The site on this Sel1 repeat family protein from Vibrio rotiferianus poses a familiar chemical problem: aliphatic and aromatic side chains lie exposed along a helix, with polar and charged groups close by. A binder has to cover the greasy surface while accommodating neighbours that would otherwise be satisfied by water.

The target sequence: MEIDDEQPMYCYQQSAKQGHAKAQNNLGNMHHTGKAVNKNDRKAIHLYEQSAPKGIFESQYNVGLLYFLGRGVAKDNLQAYVWIFVSRANGYHDNNRILEKFVKTLPMMN

The starting design, a 79-residue minibinder: QRLIDVSSLSPEERERYEELRAEMRALKLPPSEVARRSPALARLASPEGRARAAQRFAERLRERFPDASERVLIAFLAE

Backbone model:
């Protein structure tokens, strides 16, 4: 029997348990997409929030995206903007220009 | 859209506003510029320091400008 698709999951789980930021991001991605586990955005943002403070710009962007969508957490556009802003400042290459879009897409009345 | 108006602030409120703006400027600068211009904000020169500031920044903005909308606060950050 071949090693199943869950070998990377086990390795990420062990590394993430030890606090390795890249592994925490990768495990978060698996929970967000539902690869090898059921989709769980609450778990995903929990893992991203452990890795984002360690300077991982992918996790910082992912935290911002989940706050923008209100997935796994209550929607919060200010948190979303701040995290995506910091992600770009730390090297994330945002071809979608999402920061510029926040001001134009928010409700005028609040 | 209304931006935050500092002209009506007391001296103490203006000082707190200027501290917040100094953090905002540090978040936009290269690491070498942060340390040169504001040694007191040197923690914001690193990716980790910037991320730790972000964890609290929305809360601090809402505390200082409790009547401002998300749109106004985001416009403030975009300046």
């Amino acid at each position: 029997m071949e090693i199943d698709d869950e070998q990377p999951m086990y390795c990420y789980q062990q590394s993430a348990k030890q606090g390795h930021a890249k592994a925490q991001n990768n495990l978060g991605n698996m929970h967000h997409t539902g690869k090898a586990v059921n989709k769980n955005d609450r778990k995903a943002i929990h893992l991203y929030e452990q890795s984002a403070p360690k300077g991982i710009f992918e996790s910082q962007y992912n935290v911002g995206l989940l706050y923008f969508l209100g997935r796994g957490v209550a929607k919060d556009n200010l948190q979303a903007y701040v995290w995506i802003f910091v992600s770009r400042a730390n090297g994330y290459h945002d071809n979608n220009r999402i920061l510029e879009k926040f001001v134009k897409t928010l409700p005028m009345m609040n | 859209q209304r931006l935050i108006d500092v002209s009506s602030l007391s001296p103490e409120e203006r000082e707190r506003y200027e501290e917040l703006r100094a953090e905002m400027r540090a978040l936009k600068l290269p690491p070498s510029e942060v340390a040169r211009r504001s040694p007191a904000l040197a923690r914001l020169a690193s990716p980790e320091g910037r991320a730790r500031a972000a964890q609290r920044f929305a809360e601090r903005l809402r505390e200082r400008f409790p009547d401002a909308s998300e749109r106004v606060l985001i416009a403030f950050l975009a300046e």

The structures and binding effects below were all computed, and none was measured. In the starting model, binder helix 4 lay across target P53, L78, V82, W83 and V86, while helix 5 met target N77, Y81 and L106. Each round made substitutions in the running best and was compared with it.

Round 1 introduced M24L+E70D+I74A and was predicted to bind better. In helix 5, binder E70 had hydrogen bonded to target N77 but sat near the like charge of target D76. The shorter D70 kept a bond to N77, escaped that close approach and touched target P107. Binder I74 had contacted target N77, L78, Y81 and L106, whereas A74 reached only L106. The new L24 in helix 1 just grazed target Y81.

The pose shifted, and binder Q55 gained a hydrogen bond to target Q79, while binder P47 lost its backbone bond to target N90. Less repulsion and a different seating may have outweighed the lost packing, though no single substitution could be credited. This became the running best.

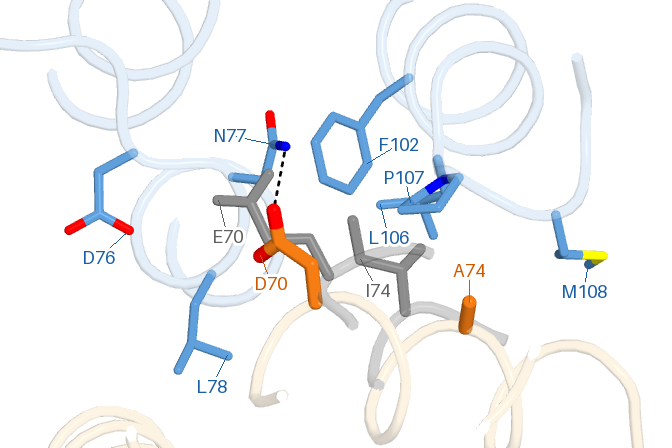
E70D and I74A near target D76, N77, L78 and L106, with old side chains in gray, new ones in orange and target residues in blue. Dashes in these pictures mark polar contacts in a single prediction; the text follows the consensus of the predictions, so the two can differ.

In round 2, L27F+Q55L+A58M+R62H was predicted to bind much worse, and the model could not place the binder reliably. In helix 4, Q55 had bonded to target Q79, A58 had nestled against target L78 and V82, and R62 had formed a salt bridge with target D76. Leucine cannot make that hydrogen bond, methionine needs more room, and histidine is shorter than arginine and mostly neutral. Any of these could have mattered, as could enlarging binder L27 beside target F85.

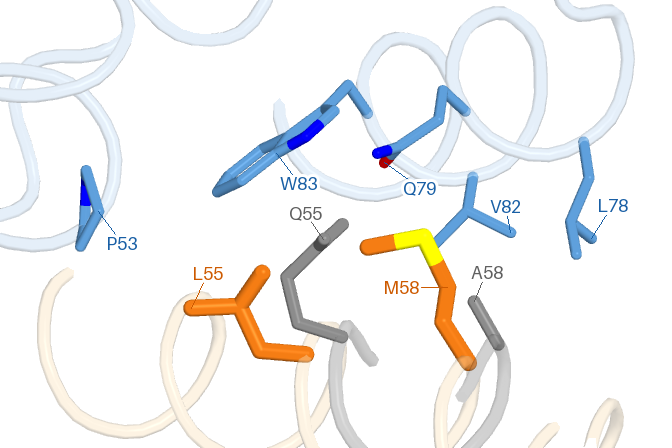
A58M and Q55L with target L78, Q79, V82 and W83.

Round 3, L61A+D70E+A74S+L77I, was also predicted to be very harmful. No dependable pose emerged, so only the old contacts offered clues. Binder L61 had covered target L78, binder A74 had met target L106, and binder L77 had rested on target Y81. Shrinking the first, making the second polar and changing the branching of the third plausibly weakened the hydrophobic contact, while position 70 regained its longer acid.

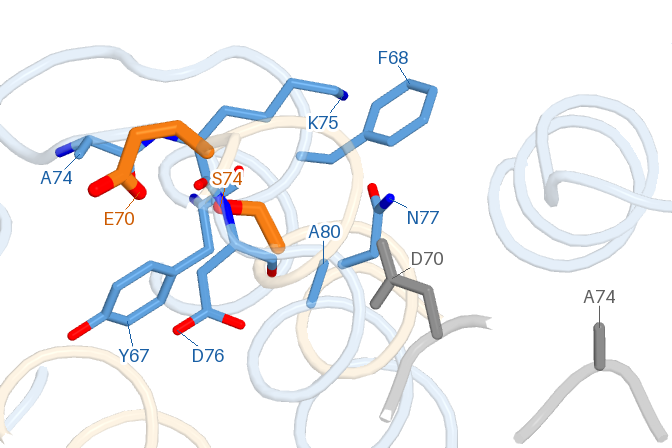
D70E and A74S laid onto the earlier pose, near target K75, D76 and N77.

L3K+K28D, in round 4, was predicted to bind far worse, with the binder's placement uncertain. L3 in the binder's N-terminal loop had touched target M108, and K28 in helix 1 had lain against target F85. Lysine's methylene chain can cover an aromatic ring, whereas aspartate is short and brings a negative charge, which may explain part of the loss.

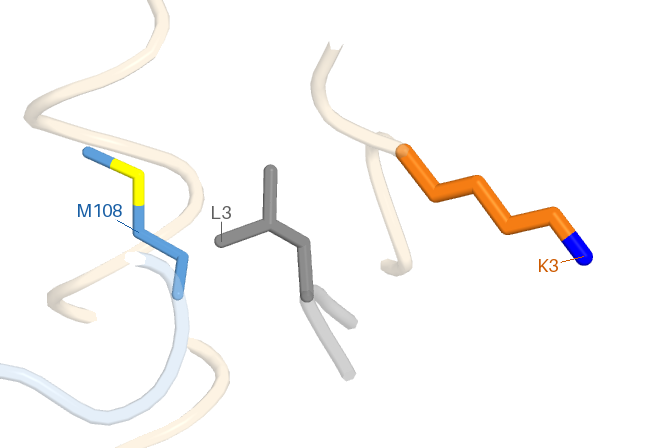
L3K laid onto the earlier pose, beside target M108.

For round 5 the pair was E48Q+A58T, predicted to be strongly harmful. The complex had no trustworthy arrangement. Binder E48 had contacted target K54, and glutamine removed its charge. Threonine put a branched, polar side chain where binder A58 had fitted against target L78 and V82. As with methionine earlier, crowding was a reasonable suspicion.

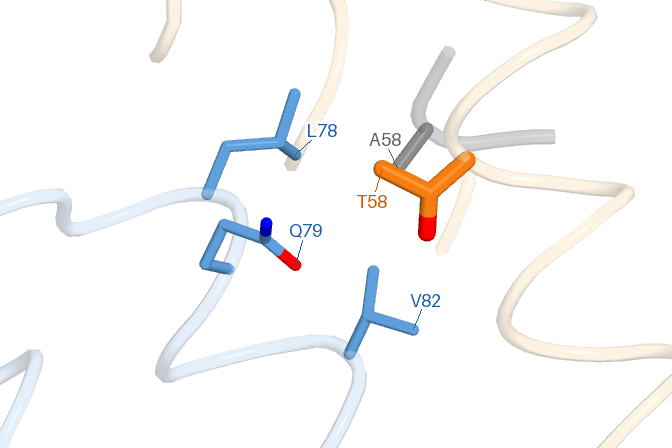
A58T with target L78, Q79 and V82.

Round 6 tested K28E+F57V, which was predicted to bind much worse and yielded no settled pose. An acid again replaced the binder lysine on target F85. In helix 4, F57 had covered target V82, and valine probably lacked the reach to do the same, although the two effects could not be separated.

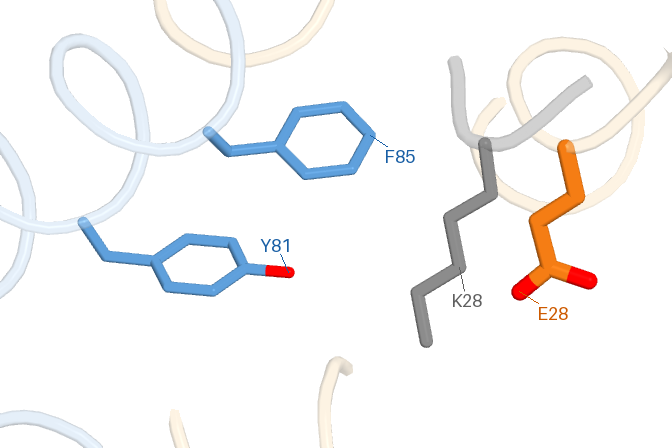
K28E laid onto the earlier pose, near target Y81 and F85.

In round 7, R50K+F57W+L77M was predicted to do considerable harm, leaving the docking unresolved. These binder positions had contacted target A89, V82 and Y81, respectively. Each substitution kept the general chemistry but altered the shape. With both a smaller and a larger residue at 57 faring poorly, a close fit around phenylalanine seemed possible.

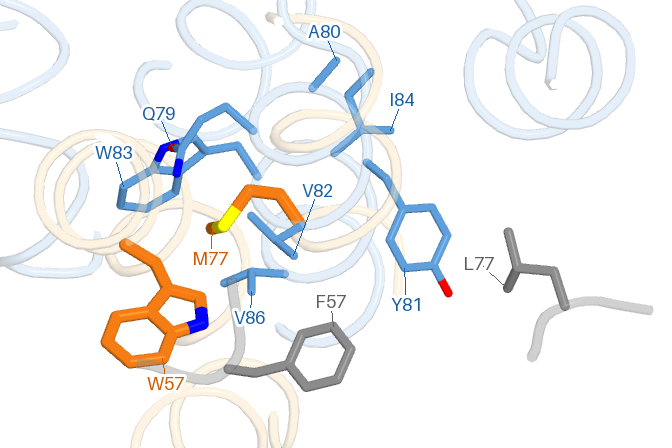
L77M and F57W laid onto the earlier pose, with target Y81, V82 and W83.

Round 8 changed helix 5 with L73Y+L77E and was predicted to bind far worse. Again there was no credible pose. Binder L73 had sat among target L78, Y81 and L106, with binder L77 also on Y81. A bulky phenol and a carboxylate likely suited this nonpolar patch less well than two leucines.

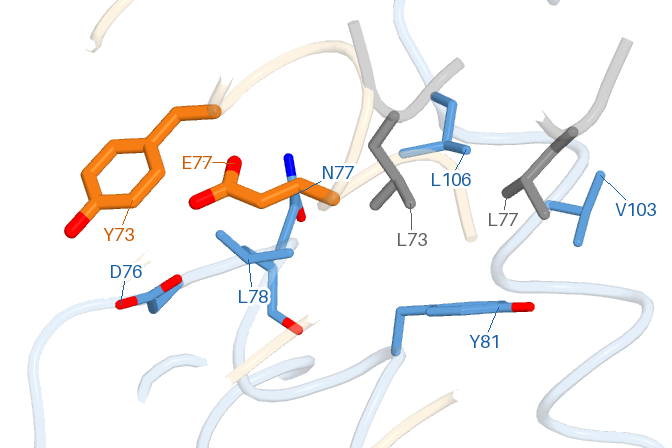
L73Y and L77E laid onto the earlier pose, near target L78, Y81, V103 and L106.

Round 9 brought A51V+F76L, which was predicted to be helpful. In helix 4, A51 had touched target W83, and V51 kept that contact while also reaching target V86. Binder position 76 made no consistent target contact as either residue. Elsewhere, binder L27 settled onto target F85 and binder R50 left target A89. Valine's added hydrophobic surface was the most direct explanation, but an indirect effect of F76L remained possible. Both substitutions entered the running best.

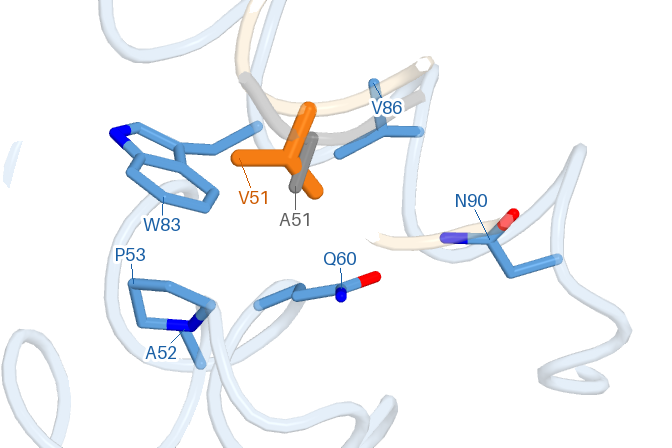
A51V with target P53, W83 and V86.

Q55N+L73F+L77Y, in round 10, was predicted to bind much worse. The binder adopted a different pose in which none of the three positions held a stable target contact. Binder Q55 had engaged target Q79 and W83, binder L73 had met target L78, Y81, F102 and L106, and binder L77 had covered Y81. The shorter amide may have fallen short of its partner, and the two rings may not have fitted the leucines' space.

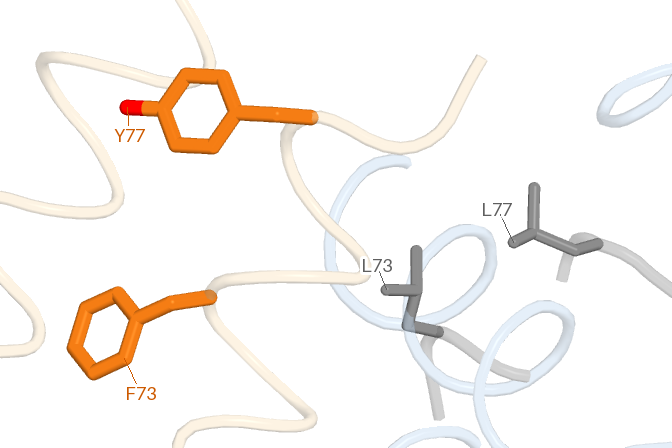
L73F and L77Y, with the old binder laid onto the new pose and no target residue near enough to draw.

Round 11, V34A+D70E+L73V, was predicted to bind worse. Binder V73 retained target L78 but no longer reached Y81, F102 or L106. Binder E70 still touched target N77, without the hydrogen bond that D70 had made. Position 34, in helix 2, had no regular target contact before or after. Some new contacts appeared, including binder L24 and L77 on target F85, but they apparently did not offset the losses, which also included the binder N-terminus leaving target P107 and M108.

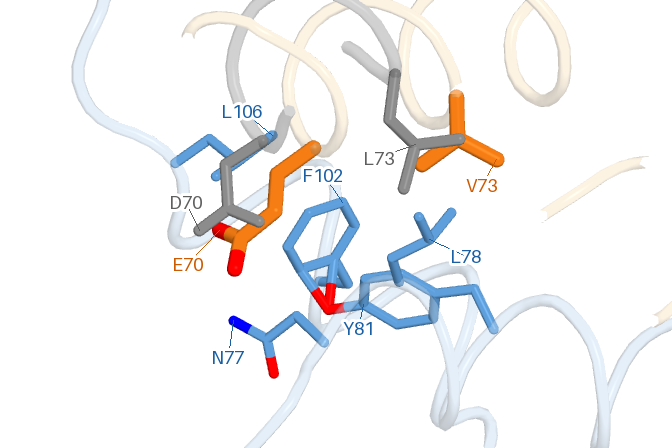
L73V and D70E with target N77, L78, Y81, F102 and L106.

In round 12, L27A+E48W+Q55M+A58K was predicted to be severely harmful, and no reliable complex was obtained. Alanine trimmed the binder leucine on target F85, and tryptophan added bulk where binder E48 had only brushed target P53 and K54. Methionine removed the amide that bonded to target Q79. Lysine put a long, charged chain against target L78 and V82, another enlargement of binder position 58 that may have been hard to accommodate.

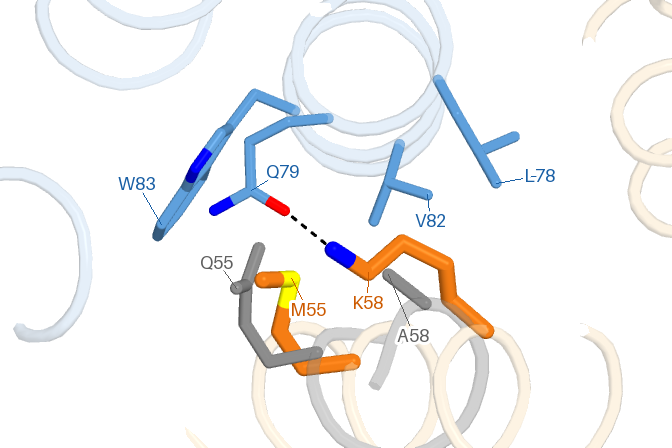
A58K and Q55M with target L78, Q79, V82 and W83.

Round 13 paired R62N+D70E and was predicted to bind far worse. Binder N62 still contacted target L78, but the salt bridge to target D76 was gone. Binder E70 lost the hydrogen bond to target N77 and made only glancing contacts. The N-terminal contacts disappeared as in round 11, and a few others formed elsewhere. Losing both polar links to adjacent target residues was a plausible cause of the large drop.

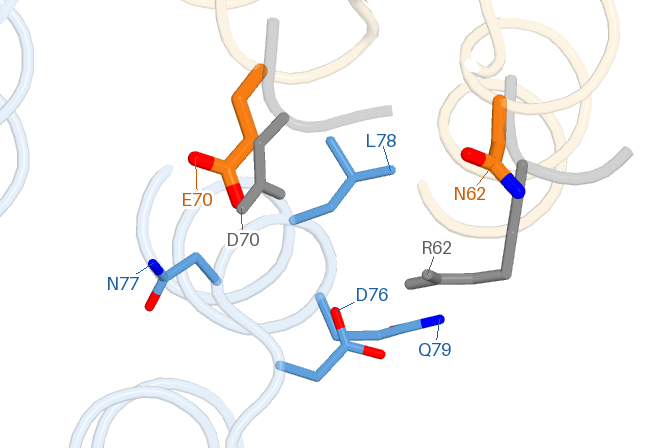
D70E and R62N with target D76, N77 and L78.

For round 14, R50E+Q55M was predicted to bind much worse, with no well-defined pose. Binder R50 had only skimmed target V86, A89 and N90, so its contacts said little about the charge reversal. Methionine could in principle still cover target W83, but could not replace glutamine's hydrogen bond to target Q79. Like leucine and asparagine at 55, it was tested only alongside other substitutions.

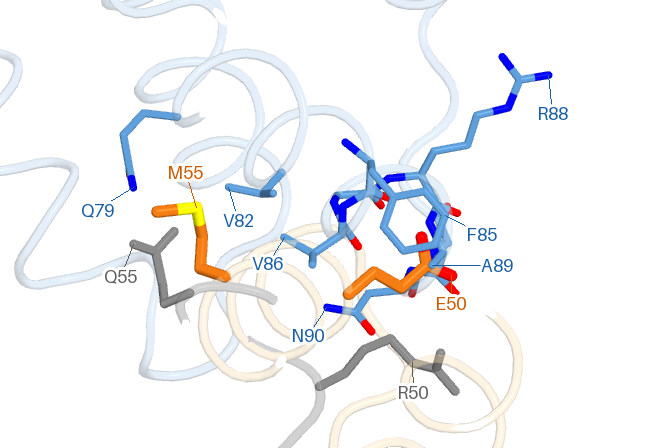
Q55M and R50E laid onto the earlier pose, near target Q79, V86, A89 and N90.

Round 15 combined V51A+A54F and was predicted to be very harmful. Binder A51 kept target W83 but lost V86. Binder A54 had barely met target V82 and V86, whereas F54 packed against both and against F85. The pose shifted, and binder L27 came off F85. The ring may have acted as a wedge, gaining local contacts at the expense of the overall fit, though the loss of valine could also have contributed.

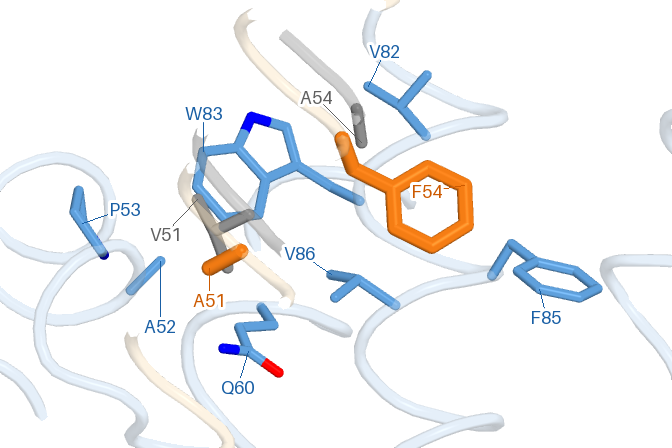
V51A and A54F with target V82, W83, F85 and V86.

In round 16, L3Q+E23D+S32E+E48K was predicted to bind better. Binder K48 packed against target K54, which E48 had only brushed. Binder Q3 grazed target P107 and M108, giving up leucine's firmer contact with M108, and binder R50 returned to target A89. Positions 23 and 32 had no lasting target contacts in either form. The contacts did not readily explain the gain, particularly with two lysines now side by side. All four substitutions were carried forward.

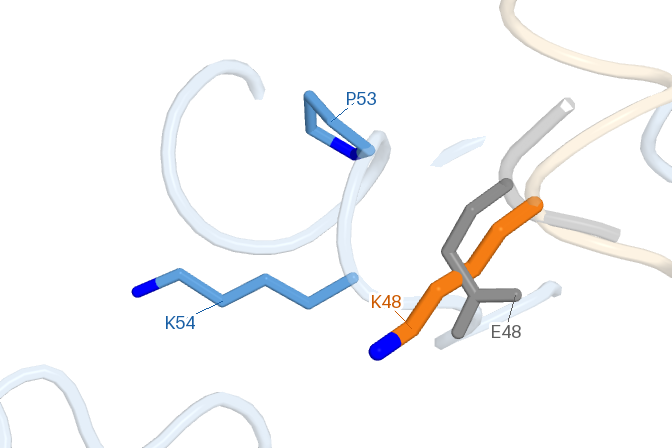
E48K with target P53 and K54.

That design was the overall best, with a confidently modelled interface, and was predicted to bind far better than the start. It carried L3Q+E23D+M24L+S32E+E48K+A51V+E70D+I74A+F76L.

The final sequence: QRQIDVSSLSPEERERYEELRADLRALKLPPEEVARRSPALARLASPKGRVRAAQRFAERLRERFPDASDRVLAALLAE

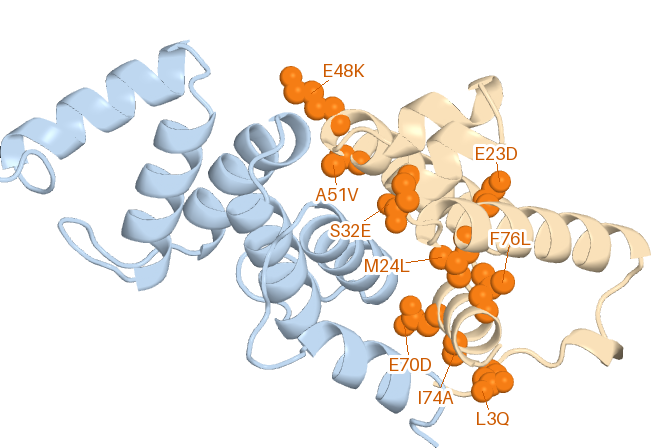
The final complex, with the target in pale blue, the binder in pale orange and side chains that differ from the start as orange spheres.

Because substitutions always came in groups, the preferences at individual positions remain inferences. The predictions favor closely fitted hydrophobic side chains from binder helices 4 and 5: V51 on target P53 and W83, F57 on target V82, L61 on target L78, and leucines at 73 and 77 around target Y81, with small alanines at 54, 58 and 74. Helix 1 adds L27 and K28 over target F85. They also favor three polar links, from binder Q55 to target Q79, binder R62 to target D76 and binder D70 to target N77. Binder positions 3 and 48, at the rim, appear to have some latitude. The predictions argue against bulk at binder 54 or 58, acids at 28, a return to glutamate at 70, replacing the leucines at 73 and 77, and giving up any of those polar links.